Engineer: The target is the ribbon-helix-helix protein CopG domain-containing protein from Megamonas.

Target sequence: MGQISINLTDNDKLALKKEAKKQKKSLSEFCRERILNSHKQIPSEKSTDFIHSADIDKKLTTLNKNLIVLFNEIKELQQNQLEMRKQIYYNSSYLYFLTHELFADNPEIAYEIDEKIKNLNFNYDNSSTDKNIK

Starting minibinder: SKSKAEQLAEILSRELERKGFSEEIIREAAAKIREVKGDDPNEAFRAALDFLFENKDKIPSSEDRKAFLEAIIDSHARLLSQ

The two are predicted to dock like this:
């Protein structure tokens, strides 16, 4: 996955958009160039010499170590998410199966229980991650 | 600290009491839930469902079985929201 997500204030986003538009670039292209060229913000003659210093090599080594830690954390989160999805699927399937066995002679009751379950899951998702209000 | 099975048994017992179920059936349901080994609230939830299914003959009214099942669902949701 070659995508990075960054949270910005509205003012920061507007400033970046203005600068990208002035240079006739998409916001993504401008941000990529700025990040990849950040070492060139110092006067060119002196900054060229500084950029090739041992400090840059040390910063790159530190970045690489941090990326390895981040990749390991992401892998663990993906495994935890997979396990959570299996538990949700199993619980939902088990509950559905037992509900319809318990109320085989009363399908309207089974439907009422199914609606209750849907409403609980819907309210939980909306309460935790409600993006429609923002 | 209380296990997730003990917490569910307590929450469910209060819900069943409020709904008017007999003290005997409440004790039996709580005992079934407390048999759960480990600290997995989903395993406790499944034990409560197993109890209702295995003992449906003790709750002959479809309305009472519905109320019991709703109490299990509500108690599990409450436990997870803590």
């Amino acid at each position: 996955m070659g995508q990075i997500s960054i949270n910005l204030t509205d003012n920061d986003k507007l400033a970046l958009k203005k600068e990208a538009k002035k240079q006739k670039k998409s916001l993504s292209e401008f941000c990529r160039e700025r990040i990849l060229n950040s070492h060139k913000q110092i006067p060119s003659e002196k900054s060229t010499d500084f950029i090739h210093s041992a400090d840059i090599d040390k910063k790159l080594t530190t970045l690489n170590k941090n990326l390895i830690v981040l990749f390991n954390e992401i892998k663990e989160l993906q495994q935890n998410q997979l396990e959570m999805r299996k538990q949700i699927y199993y619980n939902s399937s088990y509950l559905y199966f037992l509900t319809h066995e318990l109320f085989a002679d009363n399908p309207e009751i089974a439907y009422e229980i199914d609606e209750k379950i849907k409403n609980l899951n819907f309210n939980y998702d909306n309460s935790s991650t409600d993006k429609n209000i923002k | 600290s209380k296990s997730k099975a003990e917490q569910l048994a307590e929450i469910l017992s209060r819900e069943l009491e409020r709904k008017g179920f007999s003290e005997e059936i409440i004790r039996e349901a709580a005992a079934k839930i407390r048999e759960v080994k480990g600290d997995d609230p989903n395993e406790a939830f499944r034990a409560a469902l197993d109890f209702l299914f295995e003992n449906k003959d003790k709750i002959p009214s479809s309305e009472d079985r519905k109320a019991f099942l709703e109490a299990i669902i509500d108690s599990h949701a409450r436990l997870l929201s803590q």

Analyst: Every structure and binding outcome here is a computational prediction, not a measurement.

Engineer: Hypothetically, would changing the binder's K to M at position 66 make binding worse or better?

Analyst: Far worse, as predicted. K66, in helix 4, rests against target F103 and I109 and forms a salt bridge with E112. Methionine offers a similar chain without the charge, so the lost bridge may be why no reliable pose emerges.

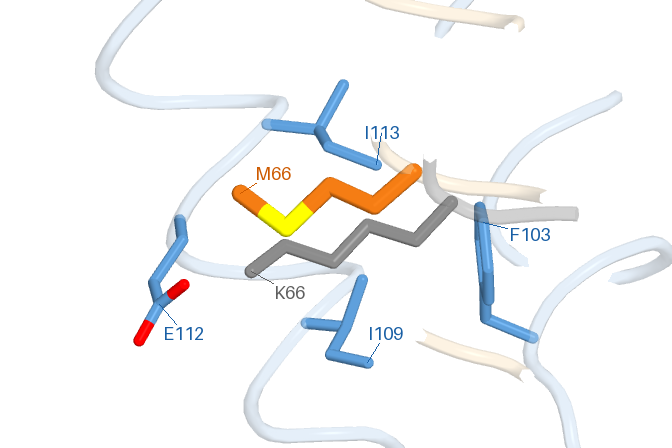
K to M at position 66 near target F103, I109 and E112, with the old side chain gray, the new one orange and target residues blue. Each close-up shows one of several predicted models, with close polar atoms joined by dashes; some don't hold up in repeat predictions, and the text doesn't count them.

Engineer: How is binding affected by D to E at position 50?

Analyst: Negatively, in the model. D50, in helix 3, touches and hydrogen-bonds to target Y94. Glutamate keeps the charge but may overshoot that partner, though the variant's placement is too uncertain to tell.

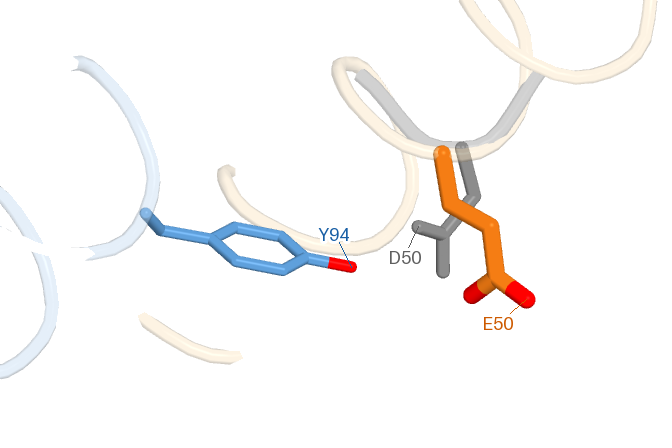
D to E at position 50 beside target Y94.

Engineer: I'm deciding whether to order N to R at position 42. Does it bind better or worse than the incumbent?

Analyst: Much worse; predicted binding drops sharply. N42, early in helix 3, hydrogen-bonds to target N91. Long, charged arginine may be a poor substitute in that amide pairing, and the model finds no convincing fit.

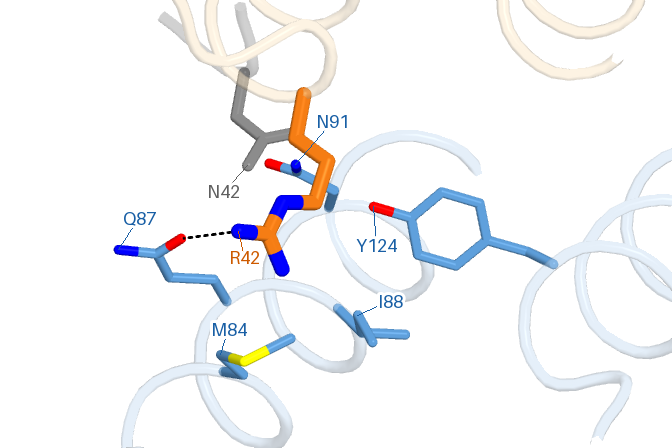
N to R at position 42 near target Q87, I88 and N91.

Engineer: Quick check on N to S at position 42, L to W at 52 and K to L at 56: gain, loss or wash?

Analyst: A large predicted loss. Serine shortens the side chain that reaches target N91, while the other changes alter two helix 3 residues lying against target L102. With no dependable pose, none can be singled out.

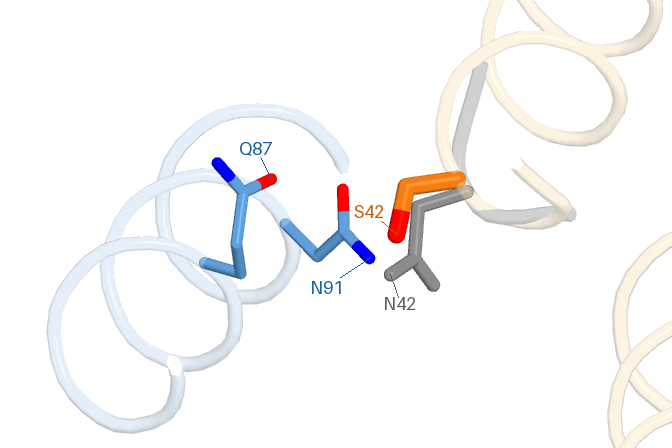
N to S at position 42 near target Q87 and N91, with the variant laid onto the earlier pose.

Engineer: Is L to F at position 49 likely to strengthen binding?

Analyst: No, it is predicted to weaken it. L49, midway along helix 3, nestles among target Y94, L95 and L98. A rigid ring may crowd that hydrophobic patch, but the new arrangement is unresolved.

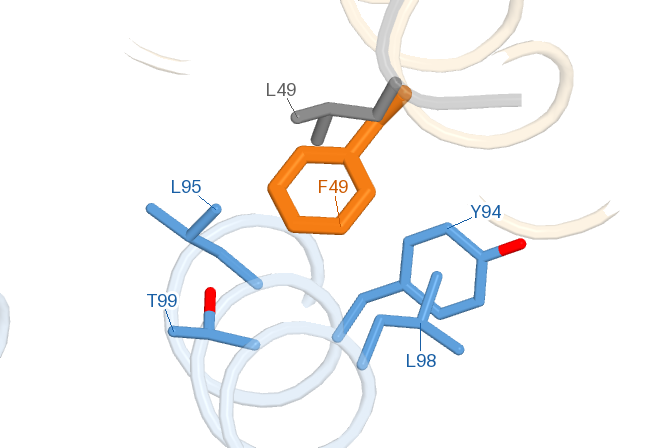
L to F at position 49 among target Y94, L95 and L98.

Engineer: With F to M at position 53, E to D at 70 and I to V at 73, would the binder lose grip?

Analyst: Yes, its modelled grip loosens. F53 meets target L98 and E101. In helix 4, E70 meets target I113 and K116, and I73 meets L95 and K116. Shortening both could leave gaps, but the changes come together and yield no trustworthy pose.

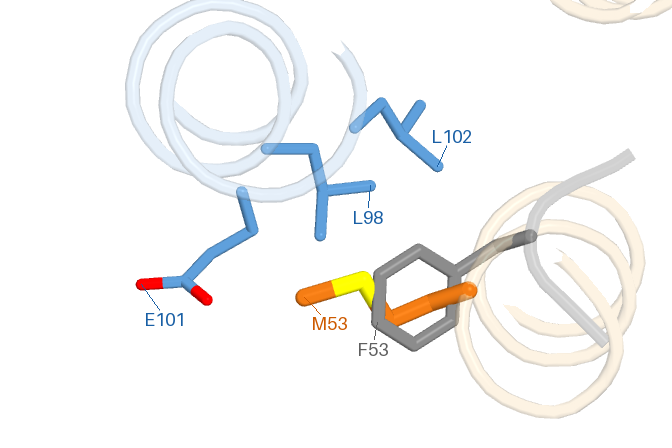
F to M at position 53 near target L98, E101 and L102.

Engineer: Would F to L at position 53, alone, make binding worse or better?

Analyst: Better, by prediction, so this becomes the incumbent. Leucine keeps the contacts with target L98 and E101, while binder N42 shifts its packing from target N91 to Q87. A smaller hydrophobic group may settle more easily, though the contacts hardly explain the gain.

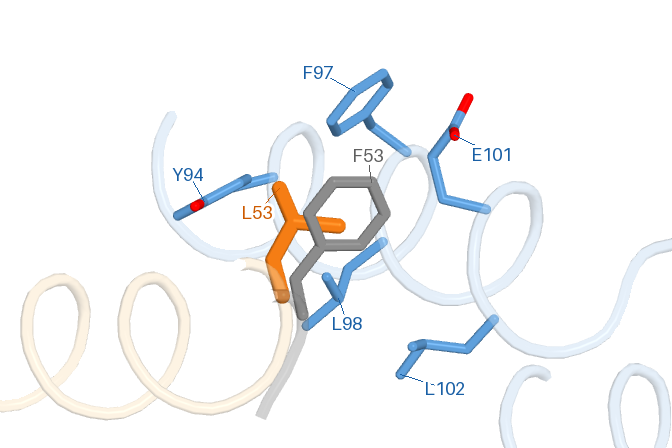
F to L at position 53 near target F97, L98 and E101.

Engineer: What does I to L at position 73 do to binding?

Analyst: It lowers the predicted strength. The residue keeps target L95 and L120 but trades K116 for I117. Binder L69 gains target L98, yet L53 loses it, and R46 loses its hydrogen bonds to target Q87 and N91. In this setting, the altered branching may unsettle helix 3.

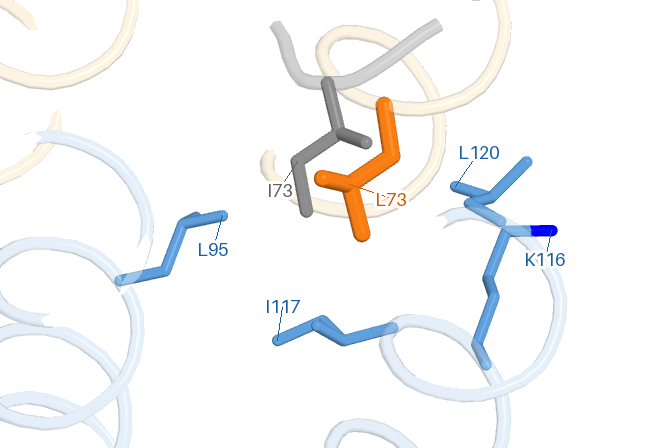
I to L at position 73 among target L95, K116, I117 and L120.

Engineer: Before I order L to Q at position 69, is it better or worse than the incumbent?

Analyst: Far worse; computed binding falls steeply. Glutamine retains leucine's contact with target I113 and adds a hydrogen bond to T99. That bond probably cannot repay the cost of placing a polar amide in such hydrophobic surroundings.

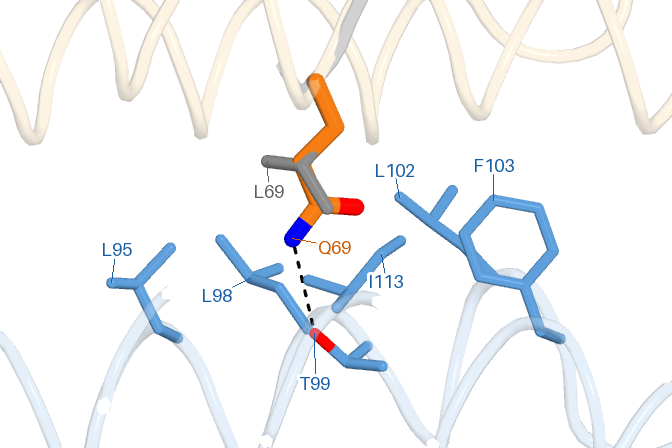
L to Q at position 69 near target L98, T99, F103 and I113.

Engineer: F to L at position 68: gain, loss or wash?

Analyst: A predicted gain, and it is carried forward. Neither side chain at this helix 4 position touches the target consistently, and binder D50 even loses its packing against target Y94. The contacts offer no explanation; the effect may lie within the binder's fold.

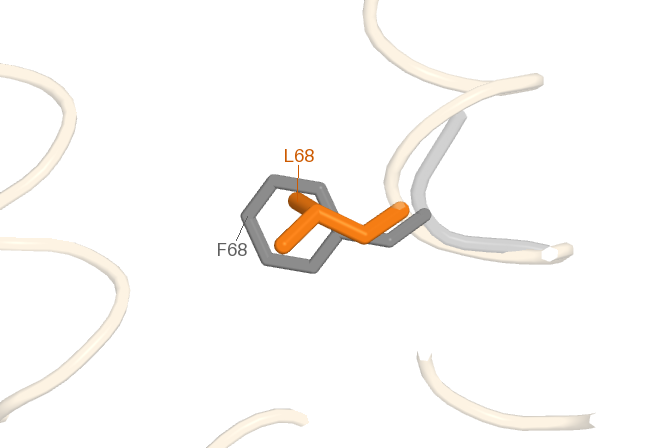
F to L at position 68, with no target residue close enough to be drawn.

Engineer: Is R to N at position 46 likely to help?

Analyst: No, it is expected to weaken binding greatly. From helix 3, R46 hydrogen-bonds to target Q87 and N91 and lies against Y90 and Y94. Asparagine keeps only Y94, presumably lacking the reach. Binder R65 also loses a hydrogen bond to the backbone of target L102.

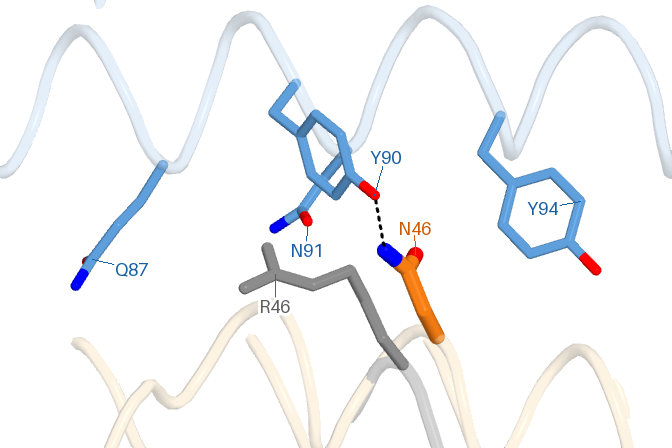
R to N at position 46 near target Q87, Y90, N91 and Y94.

Engineer: Would S to A at position 62 loosen the grip?

Analyst: No, the predicted grip stays about the same, and the incumbent stands. Both small residues merely graze target F103, N106 and I109, so this helix 4 hydroxyl seems to contribute little here.

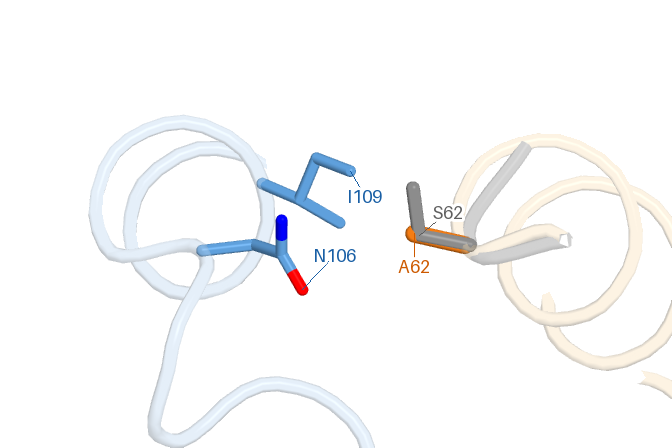
S to A at position 62 near target N106 and I109.

Engineer: Suppose we combine R to L at position 46, E to K at 70 and L to Y at 80. Worse or better?

Analyst: Much worse in the prediction. L46 keeps target Y90 and Y94 but cannot hydrogen-bond to Q87 or N91. K70 lets go of target I113, and Y80 only brushes Y124, where leucine packed. Binder R65 gains a salt bridge to target D105, but F45 and I73 both lose target L95. Any of the changes could be responsible.

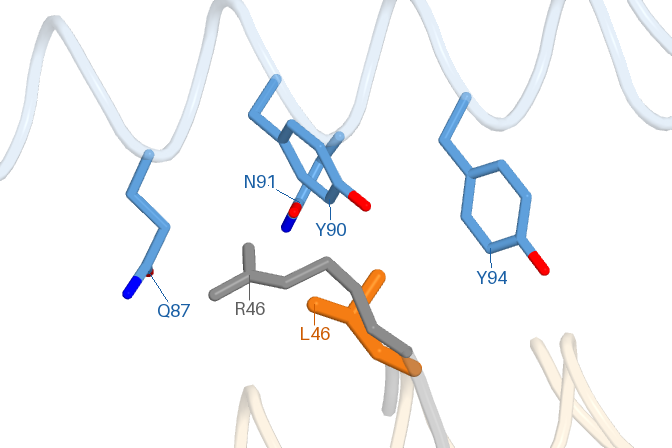
R to L at position 46 near target Q87, Y90, N91 and Y94.

Engineer: How does binding respond to A to V at position 30, I to L at 73 and H to F at 76?

Analyst: Positively, the model says, and all three join the incumbent. In helix 4, H76 only skims target N91, whereas F76 packs against F122 and Y124. L73 keeps target L95 and exchanges K116 for I117. Position 30, in helix 2, makes no lasting target contact either way. Binder P41 also gains target S127.

The aromatic packing is a plausible cause, especially as L73 alone scores as a setback on an earlier design, but nothing separates F76 from V30 or from their combined effect with L73.

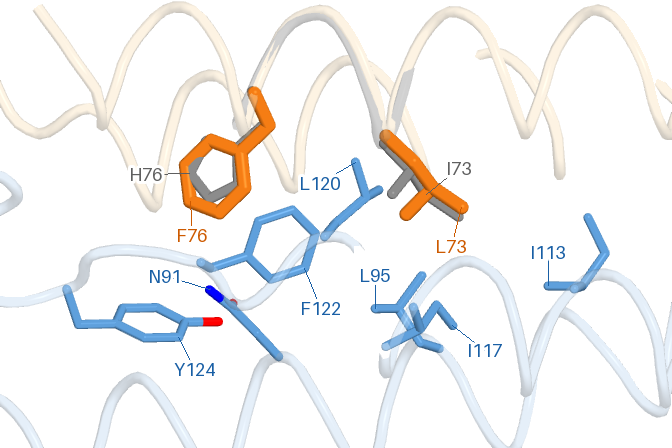
I to L at position 73 and H to F at 76 near target L95, I117, F122 and Y124, with the old binder laid onto the new pose.

Engineer: If I order R to E at position 14, F to L at 45 and R to Y at 46, do I get better or worse binding?

Analyst: Worse; expected binding drops a long way. Position 14, in helix 1, has no regular target partner before or after. F45 presses on target N91 and L95, while L45 scarcely reaches N91. Y46 preserves arginine's hydrogen bonds and both tyrosine contacts, so those alone do not secure the result. Thinner packing at 45 or the altered charges could be at fault.

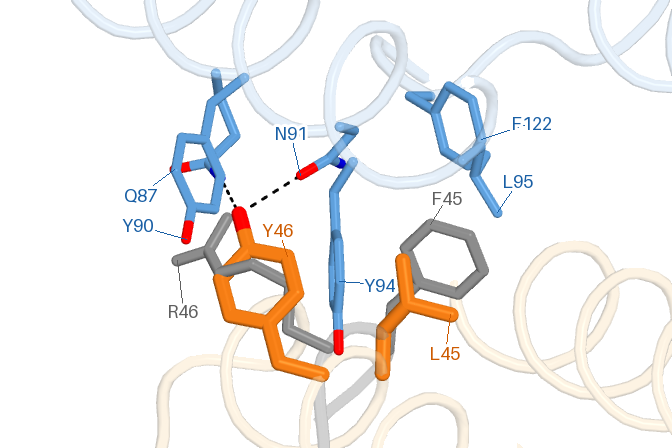
R to Y at position 46 and F to L at 45 near target Q87, Y90, N91, Y94 and L95.

Engineer: And F to L at position 45, K to Y at 56 and K to W at 66: gain, loss or wash?

Analyst: A heavy computed loss, with no credible pose. The changes remove the ring that meets target N91 and L95, K56's salt bridge to target E101, and K66's to target E112. That fits the earlier loss with methionine at 66, without isolating a cause.

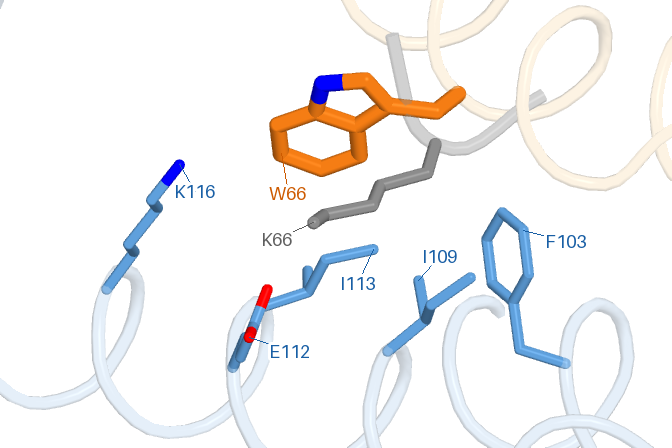
K to W at position 66 near target F103, I109 and E112.

Engineer: Which design is best overall?

Analyst: The one carrying A to V at position 30, F to L at 53 and 68, I to L at 73 and H to F at 76. It is predicted to bind far better than the start, with a confidently modelled interface.

Final sequence: SKSKAEQLAEILSRELERKGFSEEIIREAVAKIREVKGDDPNEAFRAALDFLLENKDKIPSSEDRKALLEAILDSFARLLSQ

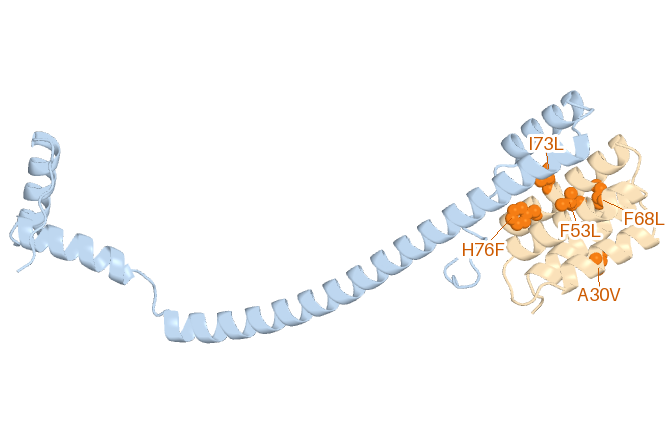
The final complex, with the target pale blue, the binder pale orange and side chains that differ from the start as orange spheres.

Engineer: What does this target want from a binder?

Analyst: The predictions favor helices 3 and 4 presenting a hydrophobic face to target Y94, L95, L98, L102 and I113, with leucine at binder positions 49, 53 and 69. The best design also keeps F45 and, with support only in combination, has L73 against target I117 and F76 against F122 and Y124.

Around that face, they favor well-matched polar side chains: binder N42 for target N91, long R46 for Q87 and N91, short D50 for Y94, and positive K66 for E112. Position 62 tolerates serine or alanine, and position 68 prefers leucine to phenylalanine despite lacking steady contact.

They argue against a ring at 49, a polar amide at 69, a longer acid at 50, removing the charge at 66, and the replacements tried at 42 and 46.